# Editing a minibinder against a C40 family peptidase

The target was a C40 family peptidase from Levilactobacillus.

Target sequence: MGGITPAGVDCSGLVYALHRALGYAIPRDAQDQFANGYPIAPEELVAGDLVFFAQDHGTGTIHHVGLYAGNGQMIHAPKPGKKVQLAPLTTTELAPEYAGARRFWQ

Starting binder sequence: EEELFFRLISRETAERELEEARRRYREFRESEGEDGYYEHVFIENPKQTFFAFVTFRGKRTFLNLIIYDKEDDEYSLIKLLLPRR

Predicted complex (target, then binder):
Amino acid sequence: MGGITPAGVDCSGLVYALHRALGYAIPRDAQDQFANGYPIAPEELVAGDLVFFAQDHGTGTIHHVGLYAGNGQMIHAPKPGKKVQLAPLTTTELAPEYAGARRFWQ
Amino acid sequence: EEELFFRLISRETAERELEEARRRYREFRESEGEDGYYEHVFIENPKQTFFAFVTFRGKRTFLNLIIYDKEDDEYSLIKLLLPRR
């Protein structure tokens, strides 16, 4: 299993499970999900797309992924001790680290 | 109709939703042929259990996530309307 948080479900495992429910196999860890998904421009982002966050203000190592839910929000498994939740892309502590979006379905 | 839902649900409701999802998945597969694979996916960690599944209402496809919170003994449902496949 991918994921690096010792206390809970990892971010990539959540979106992996959601894609499996839709009938799509995607890589298990976030870095491979980012590397292998179809790139999505910000203006093309729709519910179901994956959104990624990386060190170095979004240019470094991928460390987080969520599923875009529309209206500027994502479903994600945040850090240890936190529950799966909806969070805005732009007002969380993750926002400065936004690395881009990817789509596996279509 | 709503594009995104998130609410607490009862254990009884959670069990009923999962049973219905399994039934609808079987019917979909039998009637529409193989266009993709839909499945009921289970993930677990020390704090939460997750059940992901797809439901259909007419031409609309919903991605569902039932979350069981082991610490609070509560169920939540997230339901997300997806764009056309």

All structures and binding outcomes here were computed, not measured.

## Candidate 1: N45H

N45H changed a residue in the binder's second strand that lay against target G8. Predicted binding was essentially unchanged from the reference, the best design so far, which remained the starting binder. Histidine instead reached target G81 and K82, hydrogen-bonding to the latter's backbone, an apparently even trade.

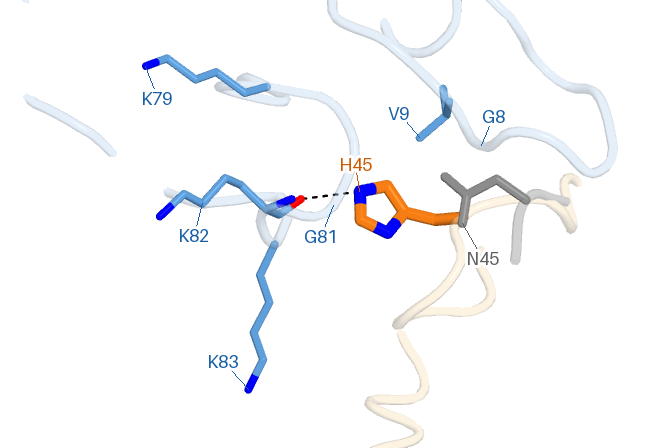
N45H near target G8, G81 and K82, with the old side chain gray, the new one orange and target residues blue. Here and below, any dashes link polar atoms that lie close in one sampled model; the text counts only contacts that most of the models share.

## Candidate 2: L63R

L63R replaced a fourth-strand leucine that rested on the target's helical L18 and L22. Computed binding went down sharply, and the edit was dropped. No reliable bound arrangement emerged, probably because a long, charged side chain is costly to bury among leucines.

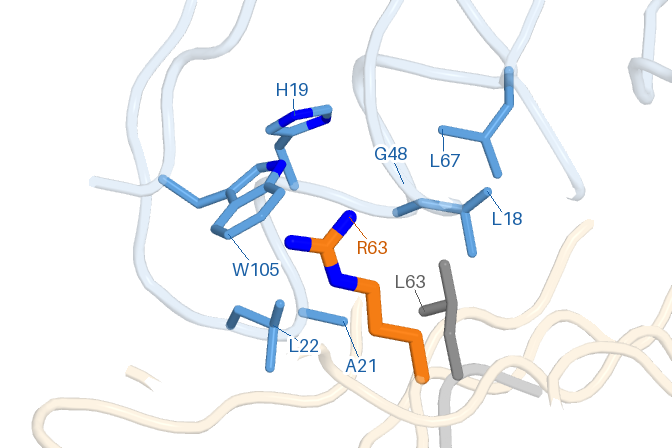
L63R near target L18, L22 and L67.

## Candidate 3: I78N

In the binder's fifth strand, I78N altered the residue touching target I75. Predicted binding was greatly reduced, so isoleucine stayed. The binder could not be placed with confidence. Asparagine's amide likely lacked hydrogen-bond partners on this nonpolar surface.

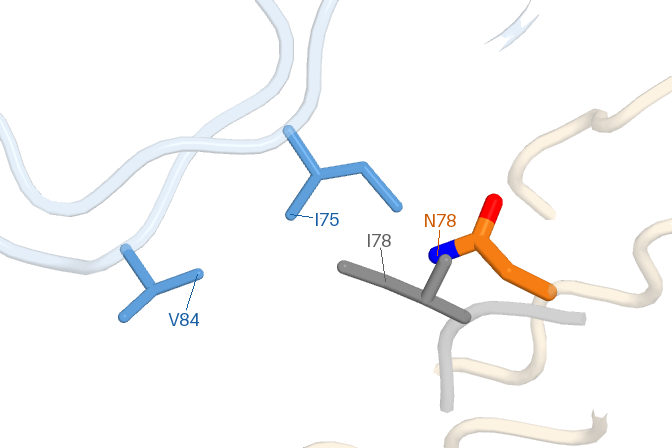
I78N near target I75 and V84.

## Candidate 4: L82I

L82I reshaped a binder loop residue that contacted target L22. Predicted binding improved, and this became the reference. Isoleucine met target A47 instead, while binder V54, I78 and L80 lost contact with target A21, I75 and A47, respectively. Branching nearer the backbone may have suited the loop, though the contacts alone do not explain the gain.

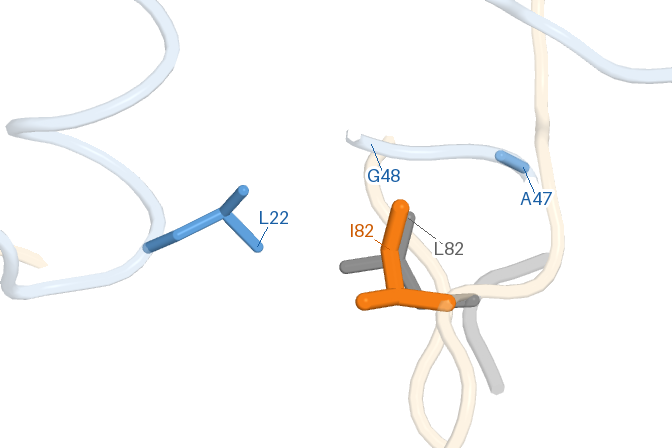
L82I near target L22, A47 and G48.

## Candidate 5: Y38D

Y38D replaced a binder loop tyrosine that only grazed target A21, L22 and G23. Computed binding held about level, and the reference stood. Aspartate formed a salt bridge with target R20, but exposed charge pairs compete with water, which may be why it added little.

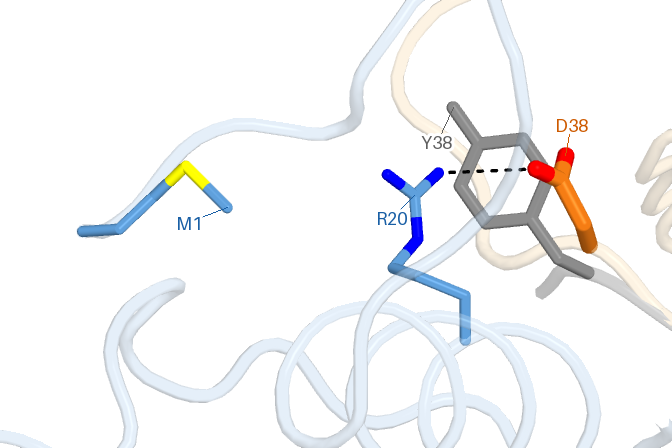
Y38D near target M1 and R20.

## Candidate 6: E71V+L80M

E71V+L80M changed a binder loop glutamate, salt-bridged to target K83, and a fifth-strand leucine touching target A69 and I75. Predicted binding was about the same, and neither edit was kept. Valine still touched K83 without the charge pair, while methionine added target L67 to leucine's partners. The effects may have been small or may have cancelled.

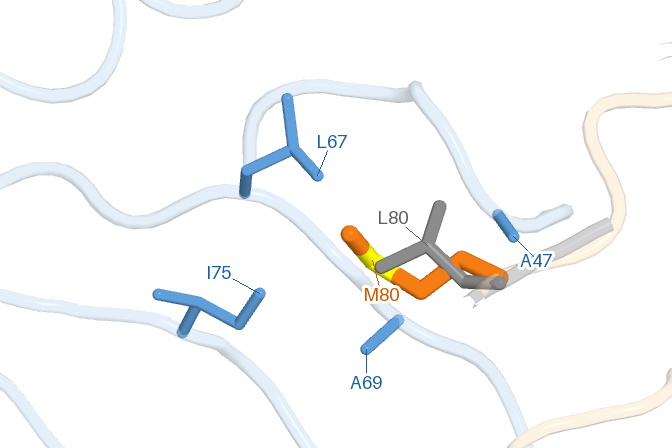
L80M near target L67, A69 and I75.

## Candidate 7: E44Y+I82T

E44Y+I82T altered binder E44, a second-strand residue brushing target P6 and G8, and I82, which sat against target A47. Computed binding went far down, and both edits were discarded. Tyrosine only skimmed target G8 and V9, threonine shifted to target L22, and binder P83 lost target V46. A hydroxyl in this nonpolar corner was a plausible cause, but neither edit was tested alone.

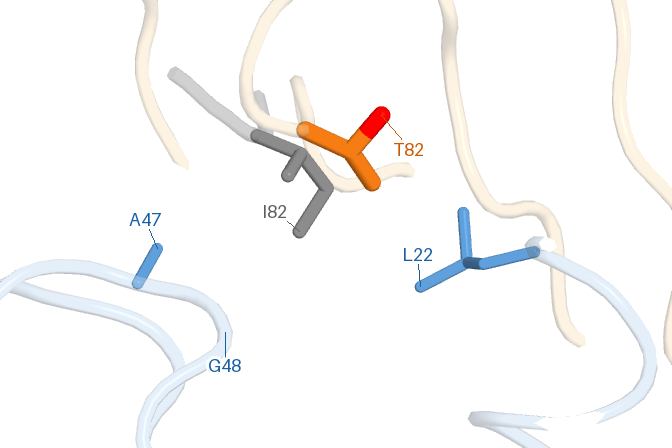
I82T near target L22, A47 and G48.

## Candidate 8: Y38P

Y38P put proline in place of the binder tyrosine that lightly touched target A21, L22 and G23. Computed binding went up, making this the reference, with L82I and Y38P. Proline settled against target R20 and A21. Its ring restricts the backbone and may have held the loop close to the target helix.

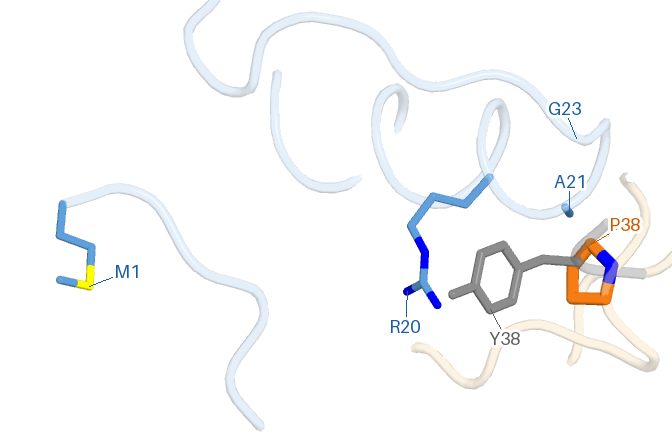
Y38P near target R20, A21 and G23.

## Candidate 9: L4M

L4M exchanged the binder's first-strand leucine, which touched target A69. Predicted binding was reduced, and leucine was retained. Methionine also touched A69, and binder I78 regained target I75, so the contacts offered no clear explanation. Methionine's greater flexibility may have carried a cost.

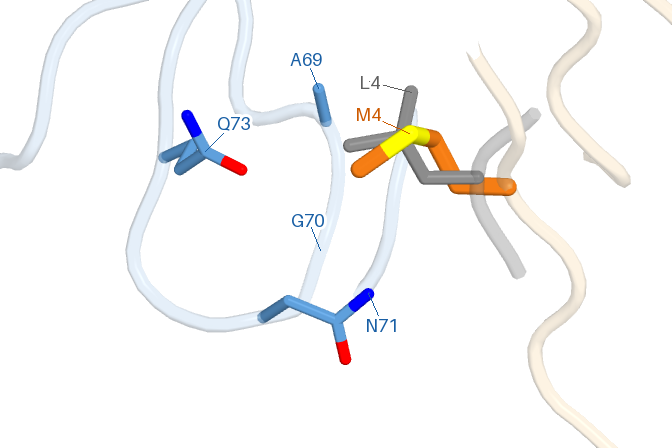
L4M near target A69, G70 and Q73.

## Candidate 10: L63P

L63P changed the binder's fourth-strand leucine, which in this reference contacted target L22. The edit greatly reduced predicted binding and was not kept. No dependable model of the complex resulted. Proline lacks a backbone NH for strand pairing, so it probably disturbed the sheet as well as removing leucine's nonpolar reach.

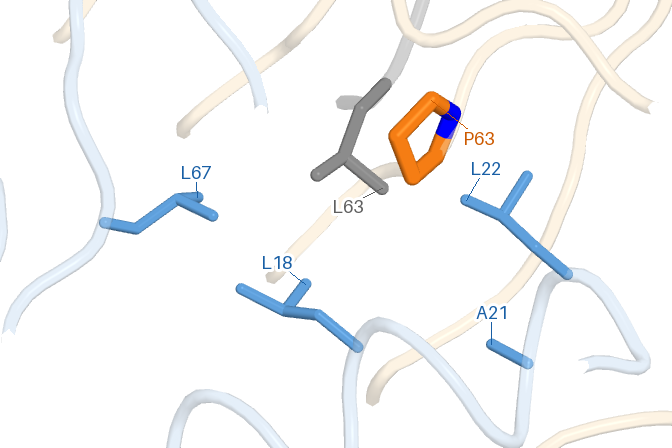
L63P near target L18, L22 and L67.

## Candidate 11: I43M

I43M replaced a second-strand isoleucine lying on target V9 and A17. Computed binding hardly moved, leaving the reference in place. Methionine kept A17 and swapped V9 for target L14. Binder L63 took over target L18 from binder L65, and binder I78 gained target I75. Nonpolar packing seemed to be redistributed without net benefit.

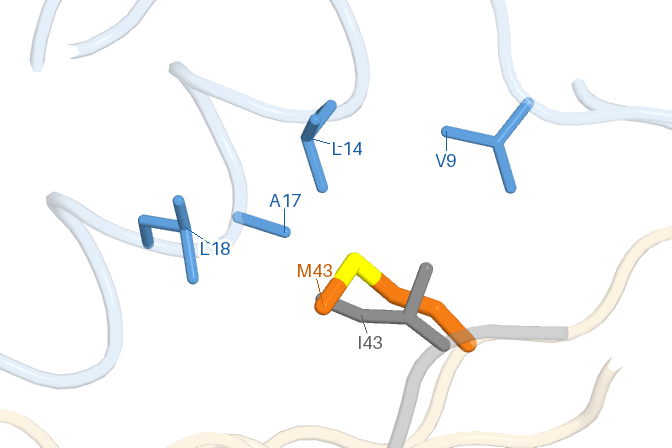
I43M near target V9, L14 and A17.

## Candidate 12: P46F

P46F changed a binder loop proline that had no consistent contact with the target. Computed binding went down, so proline stayed. Phenylalanine reached target G81, but binder P38 slid from target R20 to L22, and binder I78 lost target L86. The proline may have helped position the binder by shaping its loop.

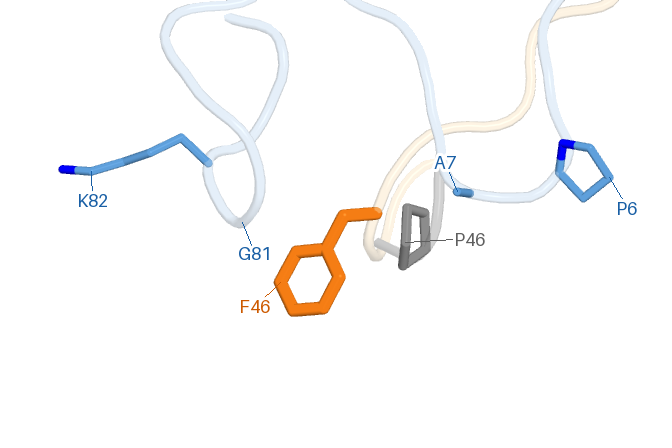
P46F near target G81 and K82.

## Candidate 13: F6H+I43M

F6H+I43M changed the binder's first-strand F6, which touched target L86, and I43, which touched target V9 and A17. Predicted binding improved, and both edits joined the reference. Histidine kept L86, and methionine met target L14 and A17. Binder L80 regained target A47, while binder L65 lost target L18.

Because I43M alone had been neutral on the same reference, the gain pointed to F6H, by itself or in concert with methionine. The contacts did not reveal why, though a smaller, more polar ring might suit the edge of a nonpolar patch.

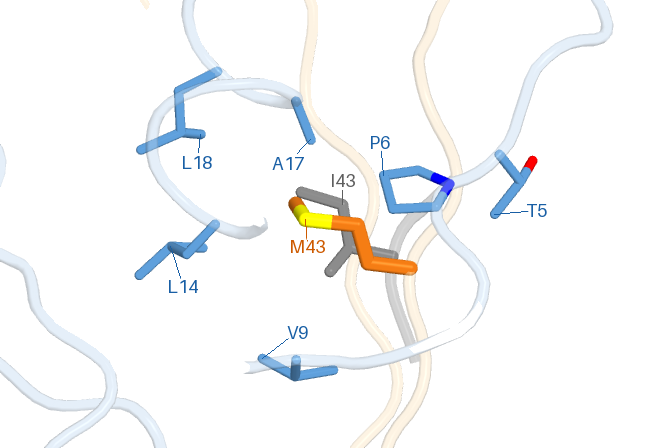
I43M near target L14, A17 and L18.

## Candidate 14: H40F+T49K

H40F+T49K altered binder residues in a loop and the third strand, neither in regular contact with the target. Predicted binding was effectively unchanged, and the pair was set aside. Neither new side chain engaged the target, which probably explains the indifference. Nearby, binder E39 formed a salt bridge with target R20 as binder P38 left R20 and A21.

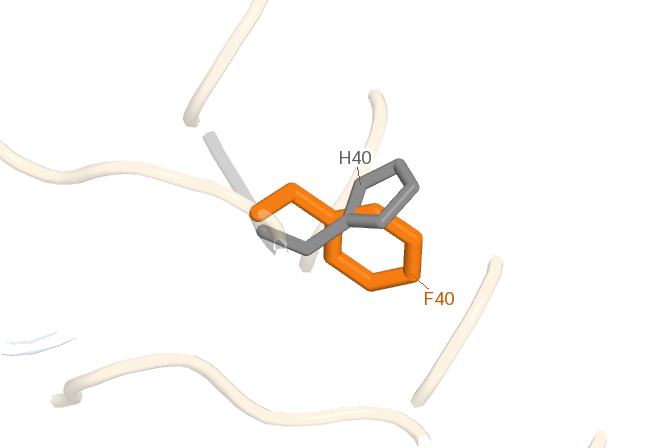
H40F, with no target residue close enough to be drawn.

## Candidate 15: P38L

P38L replaced the binder proline resting on target R20 and A21. Computed binding went down, and the reference was retained. Leucine made no lasting contact with the target. Together with the tyrosine and aspartate results, this suggested that proline's backbone shape mattered more than nonpolar bulk.

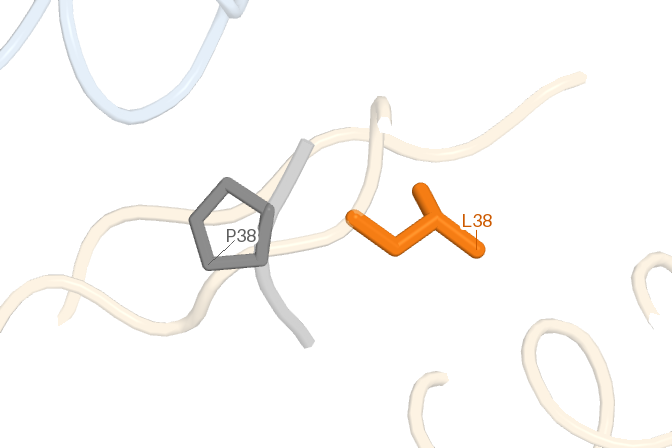
P38L, with the old binder laid onto the new pose and no target residue close enough to be drawn.

## Candidate 16: M43Q+L63M

M43Q+L63M changed binder M43, which touched target L14 and A17, and binder L63, which touched target L18 and L22. Predicted binding was much reduced, and neither edit was carried forward. Glutamine kept only A17, while methionine retained leucine's partners and added target L67. Binder L4, A52 and I78 also picked up target L86, L18 and I75, respectively. An amide beside the hydrophobic helix may have outweighed these gains, though the edits were not separated.

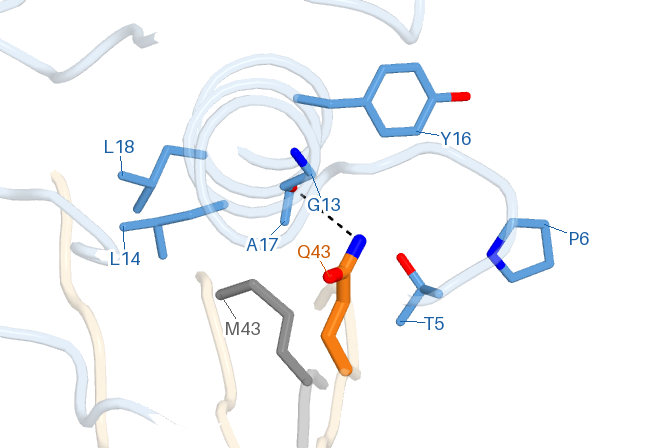
M43Q near target L14, A17 and L18.

## Candidate 17: N45A+I78M

N45A+I78M replaced binder N45, which touched target V9, and binder I78, which touched target L86. Computed binding went down, and the reference stood. Alanine only brushed target G8 and V9, while methionine spanned target I75 and L86. Binder E71 packed against target K83, but binder P38 lost target R20 and binder L80 lost target A47. Either the shortened side chain or the loss of a branched strand residue could have been responsible.

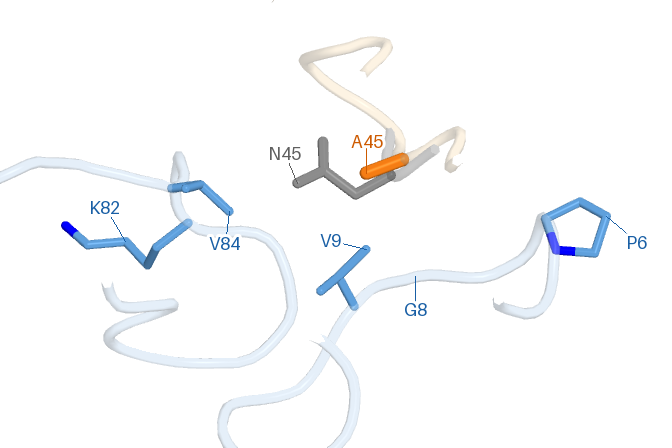
N45A near target G8 and V9.

## What the target wants from a binder

The best design was candidate 13, carrying F6H+Y38P+I43M+L82I. Its predicted binding was greatly improved over the start, and its interface was modelled with confidence.

Final binder sequence: EEELFHRLISRETAERELEEARRRYREFRESEGEDGYPEHVFMENPKQTFFAFVTFRGKRTFLNLIIYDKEDDEYSLIKLLIPRR

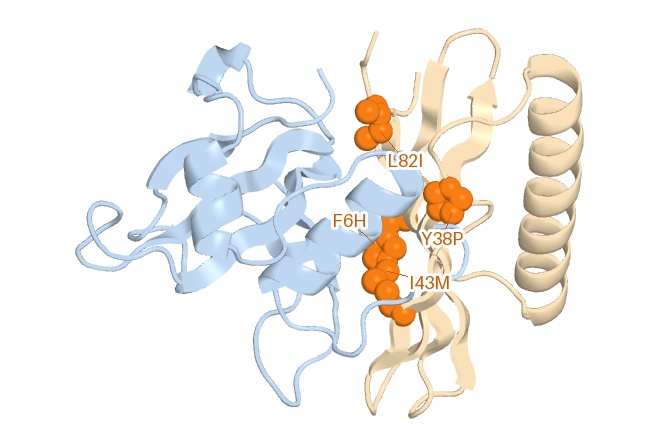
The final complex, with the target pale blue, the binder pale orange and side chains that differ from the start as orange spheres.

The predictions favored a nonpolar sheet face over the target's L14–L22 helix, supplied by binder V41, V54, L63 and either isoleucine or methionine at 43. Binder L4, F50, I78 and L80 extended this surface across target A47, A69, V84 and L86, with histidine at 6 also meeting L86. In the binder's loops, the favored residues were proline at 38, against target R20 and A21, proline at 46, and isoleucine at 82, which joined P83 on target W105.

Polar contacts completed the modelled interface. Binder D69, E71 and D72 paired with target K83, while binder K47 and Q48 hydrogen-bonded to the backbone of target G81 and V84. Of these binder positions, only 71 was edited, and only in a pair, so their individual importance remained uncertain.

The predictions disfavored charge or proline at binder position 63, asparagine at 78, methionine at 4, leucine at 38 and phenylalanine at 46. Polar residues at 43 and 82 were also suspect, on evidence from paired edits alone. A new hydrogen bond, salt bridge or nonpolar contact did not by itself ensure better predicted binding.